# A nanobody against a thiol:disulfide interchange protein

A leucine on a β-strand sits at the centre of this site, with polar loops on one side and a helix bearing positive charges on the other. It belongs to the thiol:disulfide interchange protein of Undibacterium terreum, our target. The binder is a 116-residue nanobody.

Target sequence: MLCAGIVALQANLAFAVETGSLAPDFSLQGIAHPLQLSDFKGKVVYLDFWASWCGPCKQSFPWMNDLQAKYGPQGFKVIAVNVDTNAEEWKKFLEKVPARFDIALDPQGTVASQYKVKAMPTSLIIGSDGKVLVEHQGFNERTRSRSEKILSSLFGDKQ

Starting nanobody: EVQLVESGGGQVETGGSLRLSCQASGSISSIIFMAWFRQRPGKEREFVATIYSVDGYTTYGSSVKGRFTISRDNAKSTVYLQMNSLKPEDTAVYYCYARASPGESWGQGTQVTVSS

Predicted starting complex, target first:
Amino acid sequence: MLCAGIVALQANLAFAVETGSLAPDFSLQGIAHPLQLSDFKGKVVYLDFWASWCGPCKQSFPWMNDLQAKYGPQGFKVIAVNVDTNAEEWKKFLEKVPARFDIALDPQGTVASQYKVKAMPTSLIIGSDGKVLVEHQGFNERTRSRSEKILSSLFGDKQ
Amino acid sequence: EVQLVESGGGQVETGGSLRLSCQASGSISSIIFMAWFRQRPGKEREFVATIYSVDGYTTYGSSVKGRFTISRDNAKSTVYLQMNSLKPEDTAVYYCYARASPGESWGQGTQVTVSS
């Protein structure tokens, strides 16, 4: 007697952390306070995924500090999501590489997985409507220049 | 406000090629990127390709990467989608999309039909 039905494979829905998609919401503990992405609706968000072992993050953090200072008064927010499982590692990093923006903690990697993060750093610019304007894997002159030009266009600054 | 007009849809055989055009008008200097989306029969609208105004950077959906190419002609305020190696699965209504600051605009769509 065979009652074995073929289990239908559930189609995997692509998570579209792609241009024009809504950024997945999240709620994480932060170093200073709890952080929920949807609380920043109305602001442009630079969302950065990083780890203490991330070499390019040493270069991106001073640049993100500068962005936060430049655009913060106009409704811009840097949120850097840490994926280290051991808090001592990000503490050591921050002693040497100061952050003047919010840091959220994702030690289980749950939010990084929602965003399909494959490389460090991975960063996104999220518009004030919560939709992704751009995603970059890595940090280099091209990704930096593109991000700066997009932010300049959004906030209407001069060079 | 940005207005978008697509053209170039039609019927083509499997393995064939087709080029879609999307002309933008209105507040085009505010455009951050233009993109193509499509809606296949019985499916949700899905991302196809994007081109950024500031530097021409492009991204592609996985199902079209290597077969489709997005490009632009700034003098004509027009974005193109070159579709090569077409498959029956590419049959869809193709929509032009523009993201501005603020806001977004959609075209009316153009039908592409790939016959076997």

Every structure here is predicted, and each mutation's effect is judged from the computed interface, with nothing measured. Each variant is made from the best design so far, the incumbent, and compared with it. Mutations are always in the binder, whose three binding loops are CDR1, CDR2 and CDR3.

## CDR3 and the central leucine

In CDR3, R99 forms a salt bridge with target D129 and rests against that central leucine, L133. What does R99I do?

Result: The modelled interface deteriorates sharply, and no reliable pose emerges. A short, branched hydrocarbon probably cannot replace arginine's polar reach.

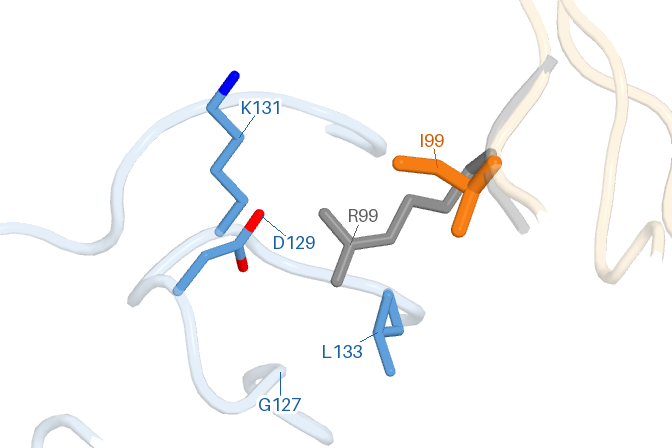
R99I laid onto the incumbent's pose near target D129, K131 and L133, with the old side chain gray, the new one orange and target residues blue. Each close-up shows one of several predicted models, with close polar atoms joined by dashes; the description keeps to bonds found in a majority of the models.

What if R99G removes the side chain that reaches target D129 and L133?

Result: This variant is less likely to bind, by the model, and its placement is uncertain. Lost contacts and a floppier loop may both contribute.

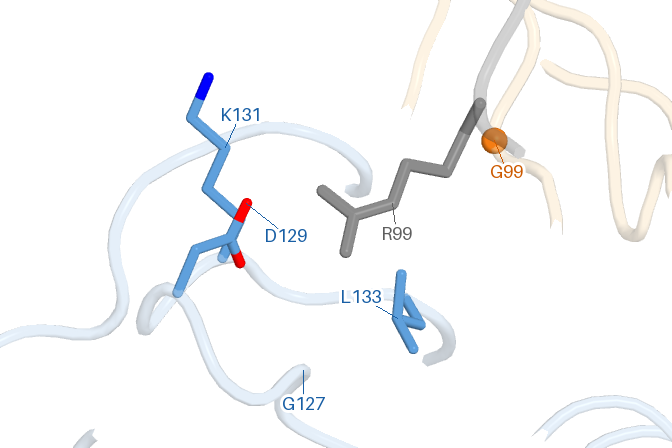
R99G beside target D129, K131 and L133.

## CDR2 from loop to helix

T50 in CDR2 only grazes T19, in a target loop. How does T50S fare?

Result: The modelled interface is essentially unchanged, so the incumbent stays. Serine sits against target T19, suggesting that threonine's extra methyl matters little.

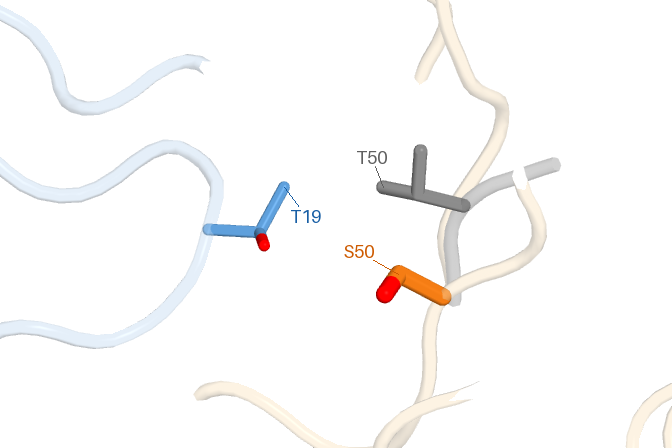
T50S beside target T19.

Binder Y52 hydrogen-bonds to target T19 and the L133 backbone while touching L133, V134 and I150. What happens with Y52W?

Result: Binding becomes far less likely, by the model, which finds no convincing pose. Tryptophan is bulkier and lacks the hydroxyl, so it may fit neither the space nor the hydrogen bonds.

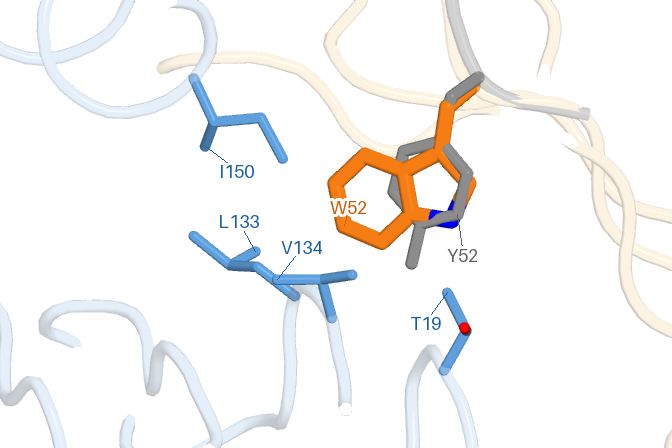
Y52W laid onto the incumbent's pose, with target T19, L133, V134 and I150.

Binder Y57 lies against R146 on the target helix. What comes of Y57E?

Result: The modelled interface deteriorates, leaving the pose in doubt. A flat ring against the arginine may be worth more here than an opposite charge.

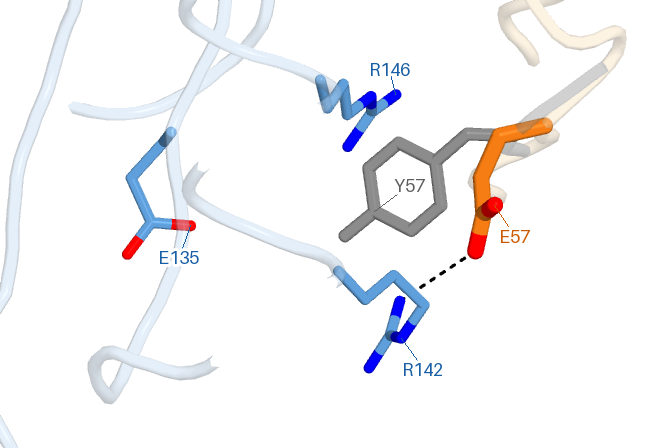
Y57E with target E135, R142 and R146.

## CDR3 opposite the aspartate

Binder R99 pairs with target D129 and touches L133. What does reversing its charge with R99D do?

Result: The variant is about as likely to bind, by the model, and is not kept. It adopts a different pose, with binder D99 forming a salt bridge to target K77, so the tie does not show that aspartate suits the original site.

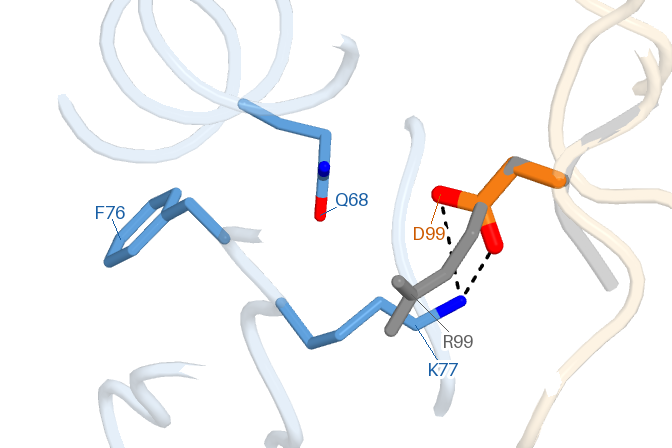
R99D with the earlier binder laid onto the new pose, near target Q68, F76 and K77.

## CDR1 and CDR2 along the helix and strand

V54 in CDR2 leans on K149 of the target helix. How does V54Q fare?

Result: The modelled interface deteriorates badly, with no dependable pose. Compact valine plausibly suits the hydrocarbon stem of lysine better than a longer, polar amide does.

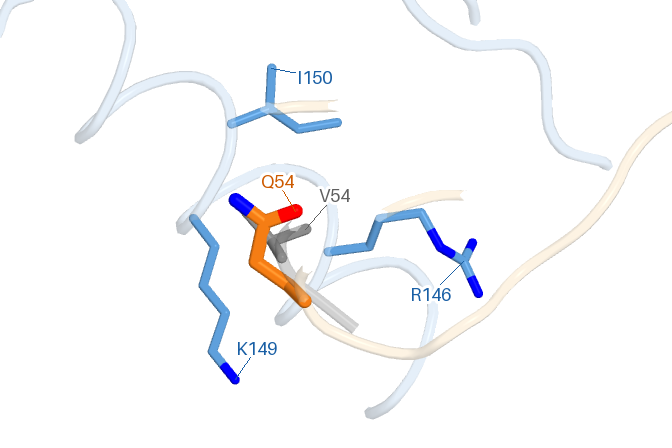
V54Q with target R146, K149 and I150.

I32 in CDR1 touches target I150. What is the effect of I32N?

Result: By the model, this variant is much less likely to bind, and it cannot be placed with confidence. Asparagine is similar in size but polar, probably a poor partner for a hydrophobic surface.

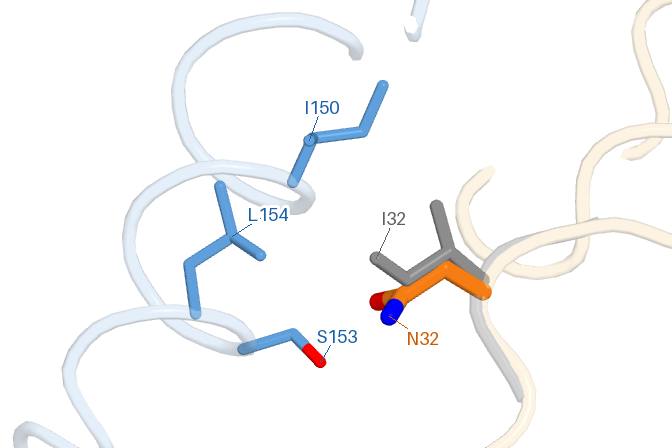
I32N laid onto the incumbent's pose, with target I150, S153 and L154.

Its CDR1 neighbour F33 presses against target T19 and L133. What does F33S do?

Result: The modelled interface improves greatly, and this variant becomes the incumbent. S33 hydrogen-bonds to target T19. Elsewhere, binder Y97 now touches T19, while binder R99 gains a hydrogen bond to the backbone of target K131 and binder E104 packs against that lysine. Removing the ring may let CDR3 settle closer.

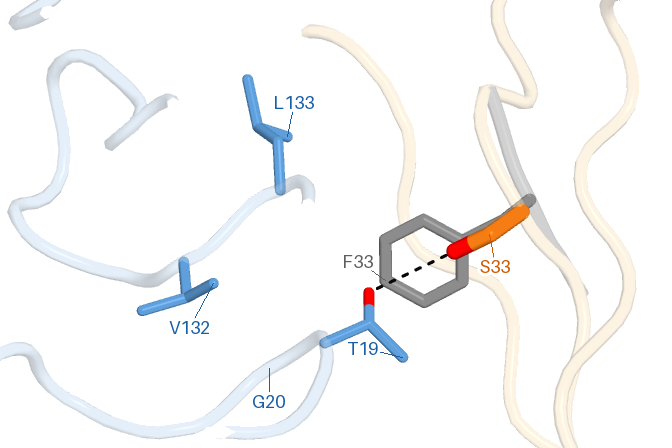
F33S with target T19, G20, V132 and L133.

With S33 in place, binder Y52 hydrogen-bonds to the target's L133 backbone and touches V134. What follows from Y52M?

Result: Binding is far less likely, by the model. Methionine contacts target V134 and I150, but the hydrogen bond disappears, and binder Y97 leaves target T19. Hydrophobic contact alone seems insufficient here.

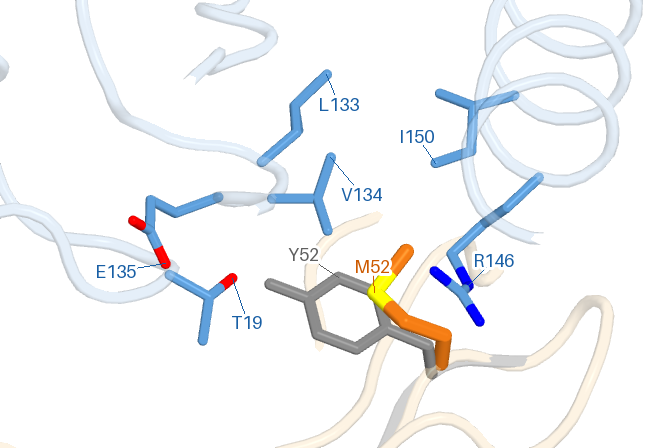
Y52M with target T19, L133, V134 and I150.

## CDR3 between loop and helix

Binder R99 now bridges to target D129, hydrogen-bonds to the K131 and V132 backbones, and lies along K131 and L133. How does R99Y fare?

Result: The modelled interface deteriorates steeply, and the pose is unresolved. A rigid ring probably cannot reach those backbone groups as a flexible polar chain can.

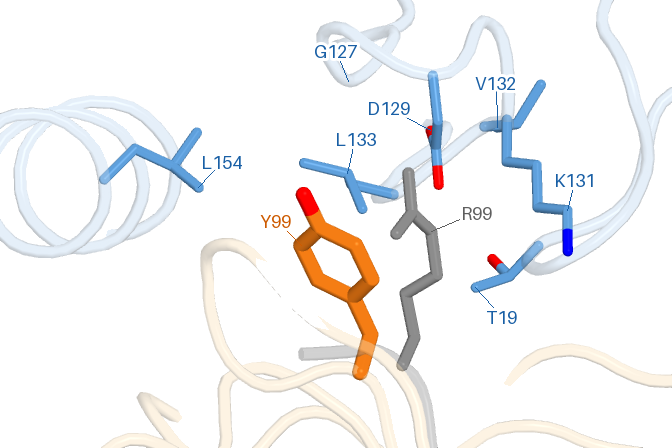
R99Y with target D129, K131, V132 and L133.

S101 in CDR3 rests on target L154. What happens with S101R?

Result: The model rates this variant much less likely to bind. Arginine still touches target L154, but binder Y97 loses target T19, and binder R99 loses its bond to the target's K131 backbone. Added bulk or positive charge may displace CDR3.

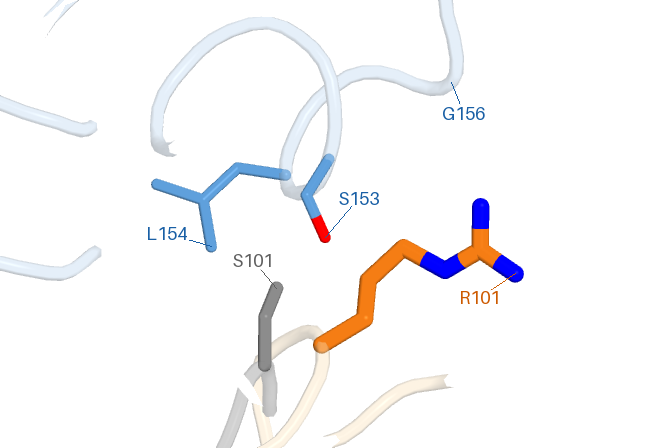
S101R with target S153, L154 and G156.

What happens when S101E replaces that same serine on target L154?

Result: The modelled interface improves greatly, and S101E joins F33S in the incumbent. Glutamate keeps target L154, adds V44, G127 and S128, and hydrogen-bonds to both the side chain and backbone of S128. These gains apparently outweigh the like charge of nearby target D129.

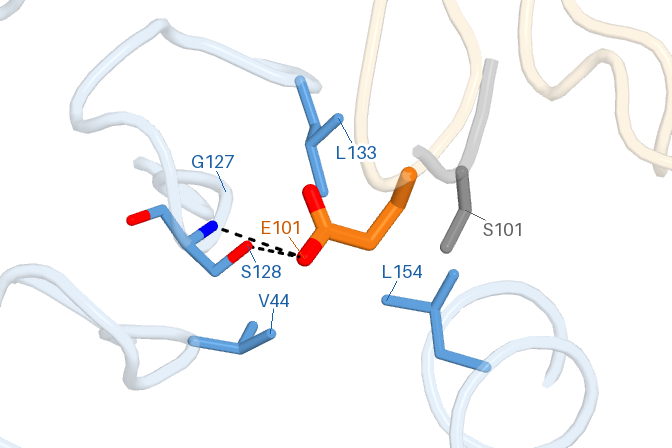
S101E with target V44, G127, S128 and L154.

## The strand and helix beneath CDR1 and CDR2

In this incumbent, Y52 bonds to the target's L133 backbone and covers L133 and V134. What does Y52E do?

Result: Binding becomes much less likely, by the model. E52 touches target V134 and forms a salt bridge with R146, but the backbone bond is gone. Binder D55 loses its own bridge to that arginine, and binder T50 loses target T19. The new charge pair seems merely to displace an existing one.

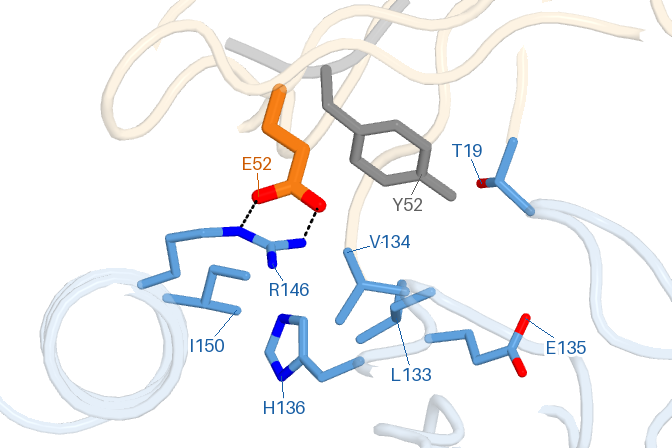
Y52E with target T19, L133, V134 and R146.

Binder I32 now nestles among target L133, I150 and L154. What comes of I32S?

Result: The modelled interface deteriorates severely, with no trustworthy pose. As with asparagine, the likely cause is a polar group facing a hydrophobic patch.

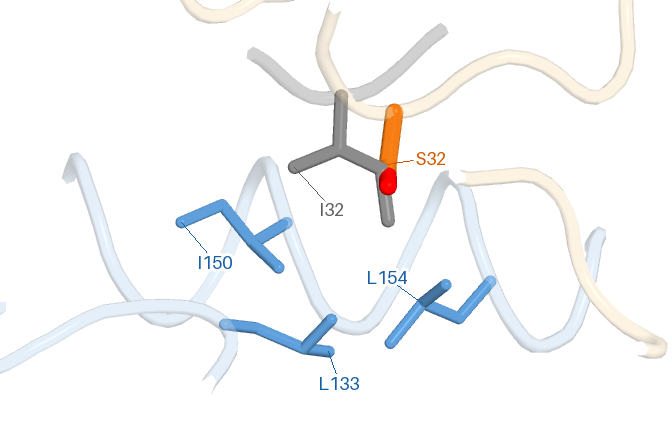
I32S with target L133, I150 and L154.

D55 in CDR2 lies against target R146 and forms a salt bridge with it. How does D55V fare?

Result: This variant is far less likely to bind, by the model, and its position is uncertain. Valine cannot pair with arginine's charge, which suggests that the bridge helps anchor CDR2.

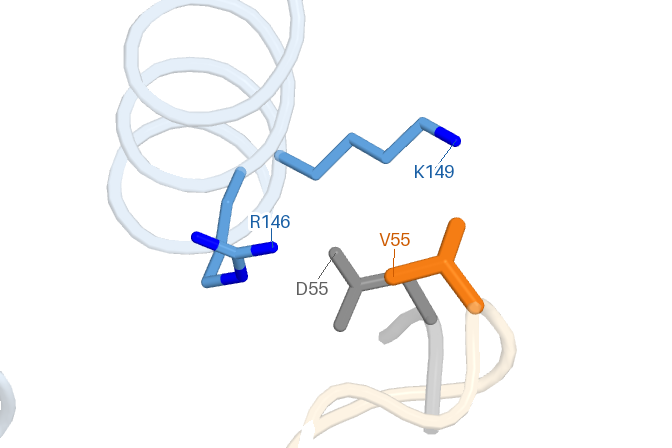
D55V laid onto the incumbent's pose, with target R146 and K149.

## CDR3 along the strand

A100 in CDR3 only brushes target L133. What is the effect of A100L?

Result: The modelled interface improves, and A100L is carried forward. Leucine also makes scant contact with target L133, so its own contacts do not explain the gain. Binder R99 regains a hydrogen bond to the target's V132 backbone, perhaps through a change in loop shape.

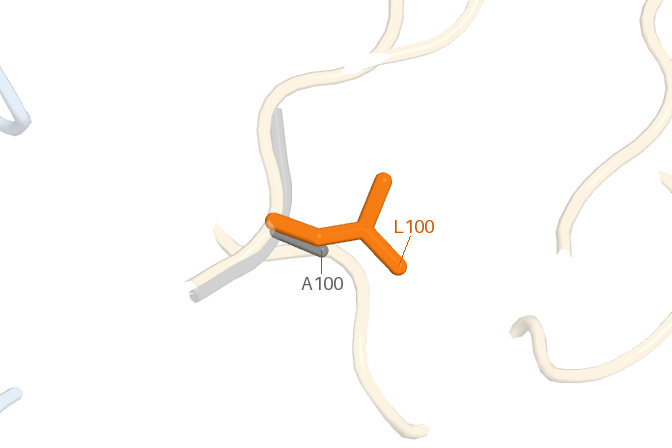
A100L, with no target residue close enough to be drawn.

Beside L100, binder R99 bridges to target D129, bonds to the K131 and V132 backbones, and touches K131 and L133. What does R99Q do?

Result: The modelled interface holds about level, and the incumbent keeps arginine. Glutamine hydrogen-bonds to target T19 and the V132 backbone and still touches L133. The backbone of binder G103 picks up target D129, while binder Y97 loses target T19. The salt bridge appears replaceable when other polar contacts compensate.

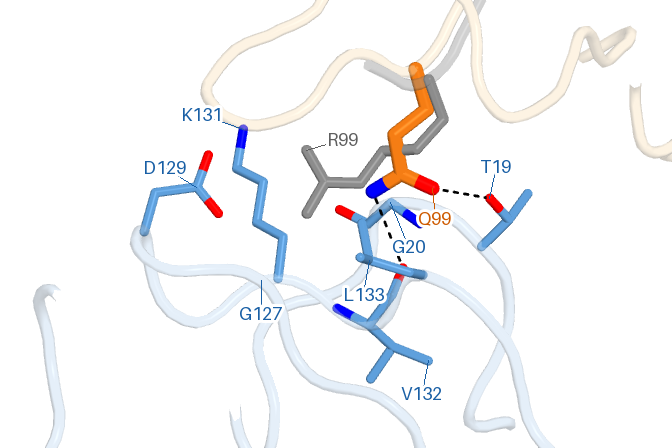
R99Q with target T19, D129, V132 and L133.

## The whole interface

The best design is F33S+A100L+S101E. By the model, it is far more likely to bind than the starting nanobody, and its interface is predicted with confidence.

Final sequence: EVQLVESGGGQVETGGSLRLSCQASGSISSIISMAWFRQRPGKEREFVATIYSVDGYTTYGSSVKGRFTISRDNAKSTVYLQMNSLKPEDTAVYYCYARLEPGESWGQGTQVTVSS

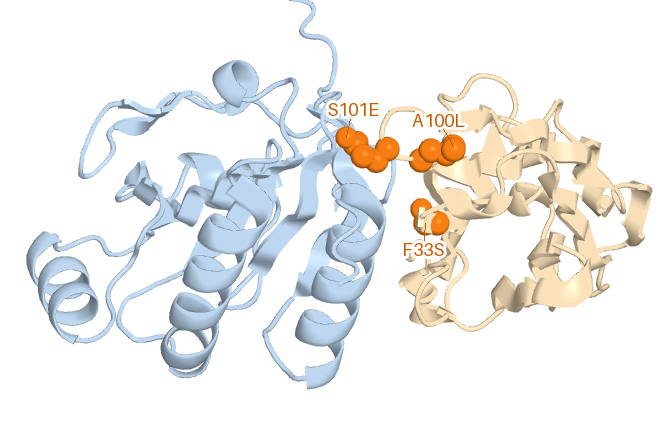
The final complex, with the target pale blue, the binder pale orange and the side chains that differ from the start as orange spheres.

Along the target's strand and helix, the predictions favor a hydrophobic side chain at binder position 32, facing target L133, I150 and L154, and tyrosine at binder position 52, combining packing with a backbone hydrogen bond. They also favor compact valine at binder position 54 against target K149, with aspartate at 55 and an aromatic ring at 57 meeting target R146.

Toward the target's loops, they favor hydrogen bonds: a small serine at binder position 33 for target T19, glutamate at 101 for target S128, and a long, flexible polar residue at 99, either arginine or glutamine. Leucine is preferred to alanine at binder position 100, possibly for an indirect reason.

In the binder, the predictions argue against small polar residues at 32, a bulky ring at 33, glutamine at 54, glutamate at 57 and arginine at 101. They also discourage replacing Y52, giving up the charge at 55, and placing isoleucine, glycine or tyrosine at 99.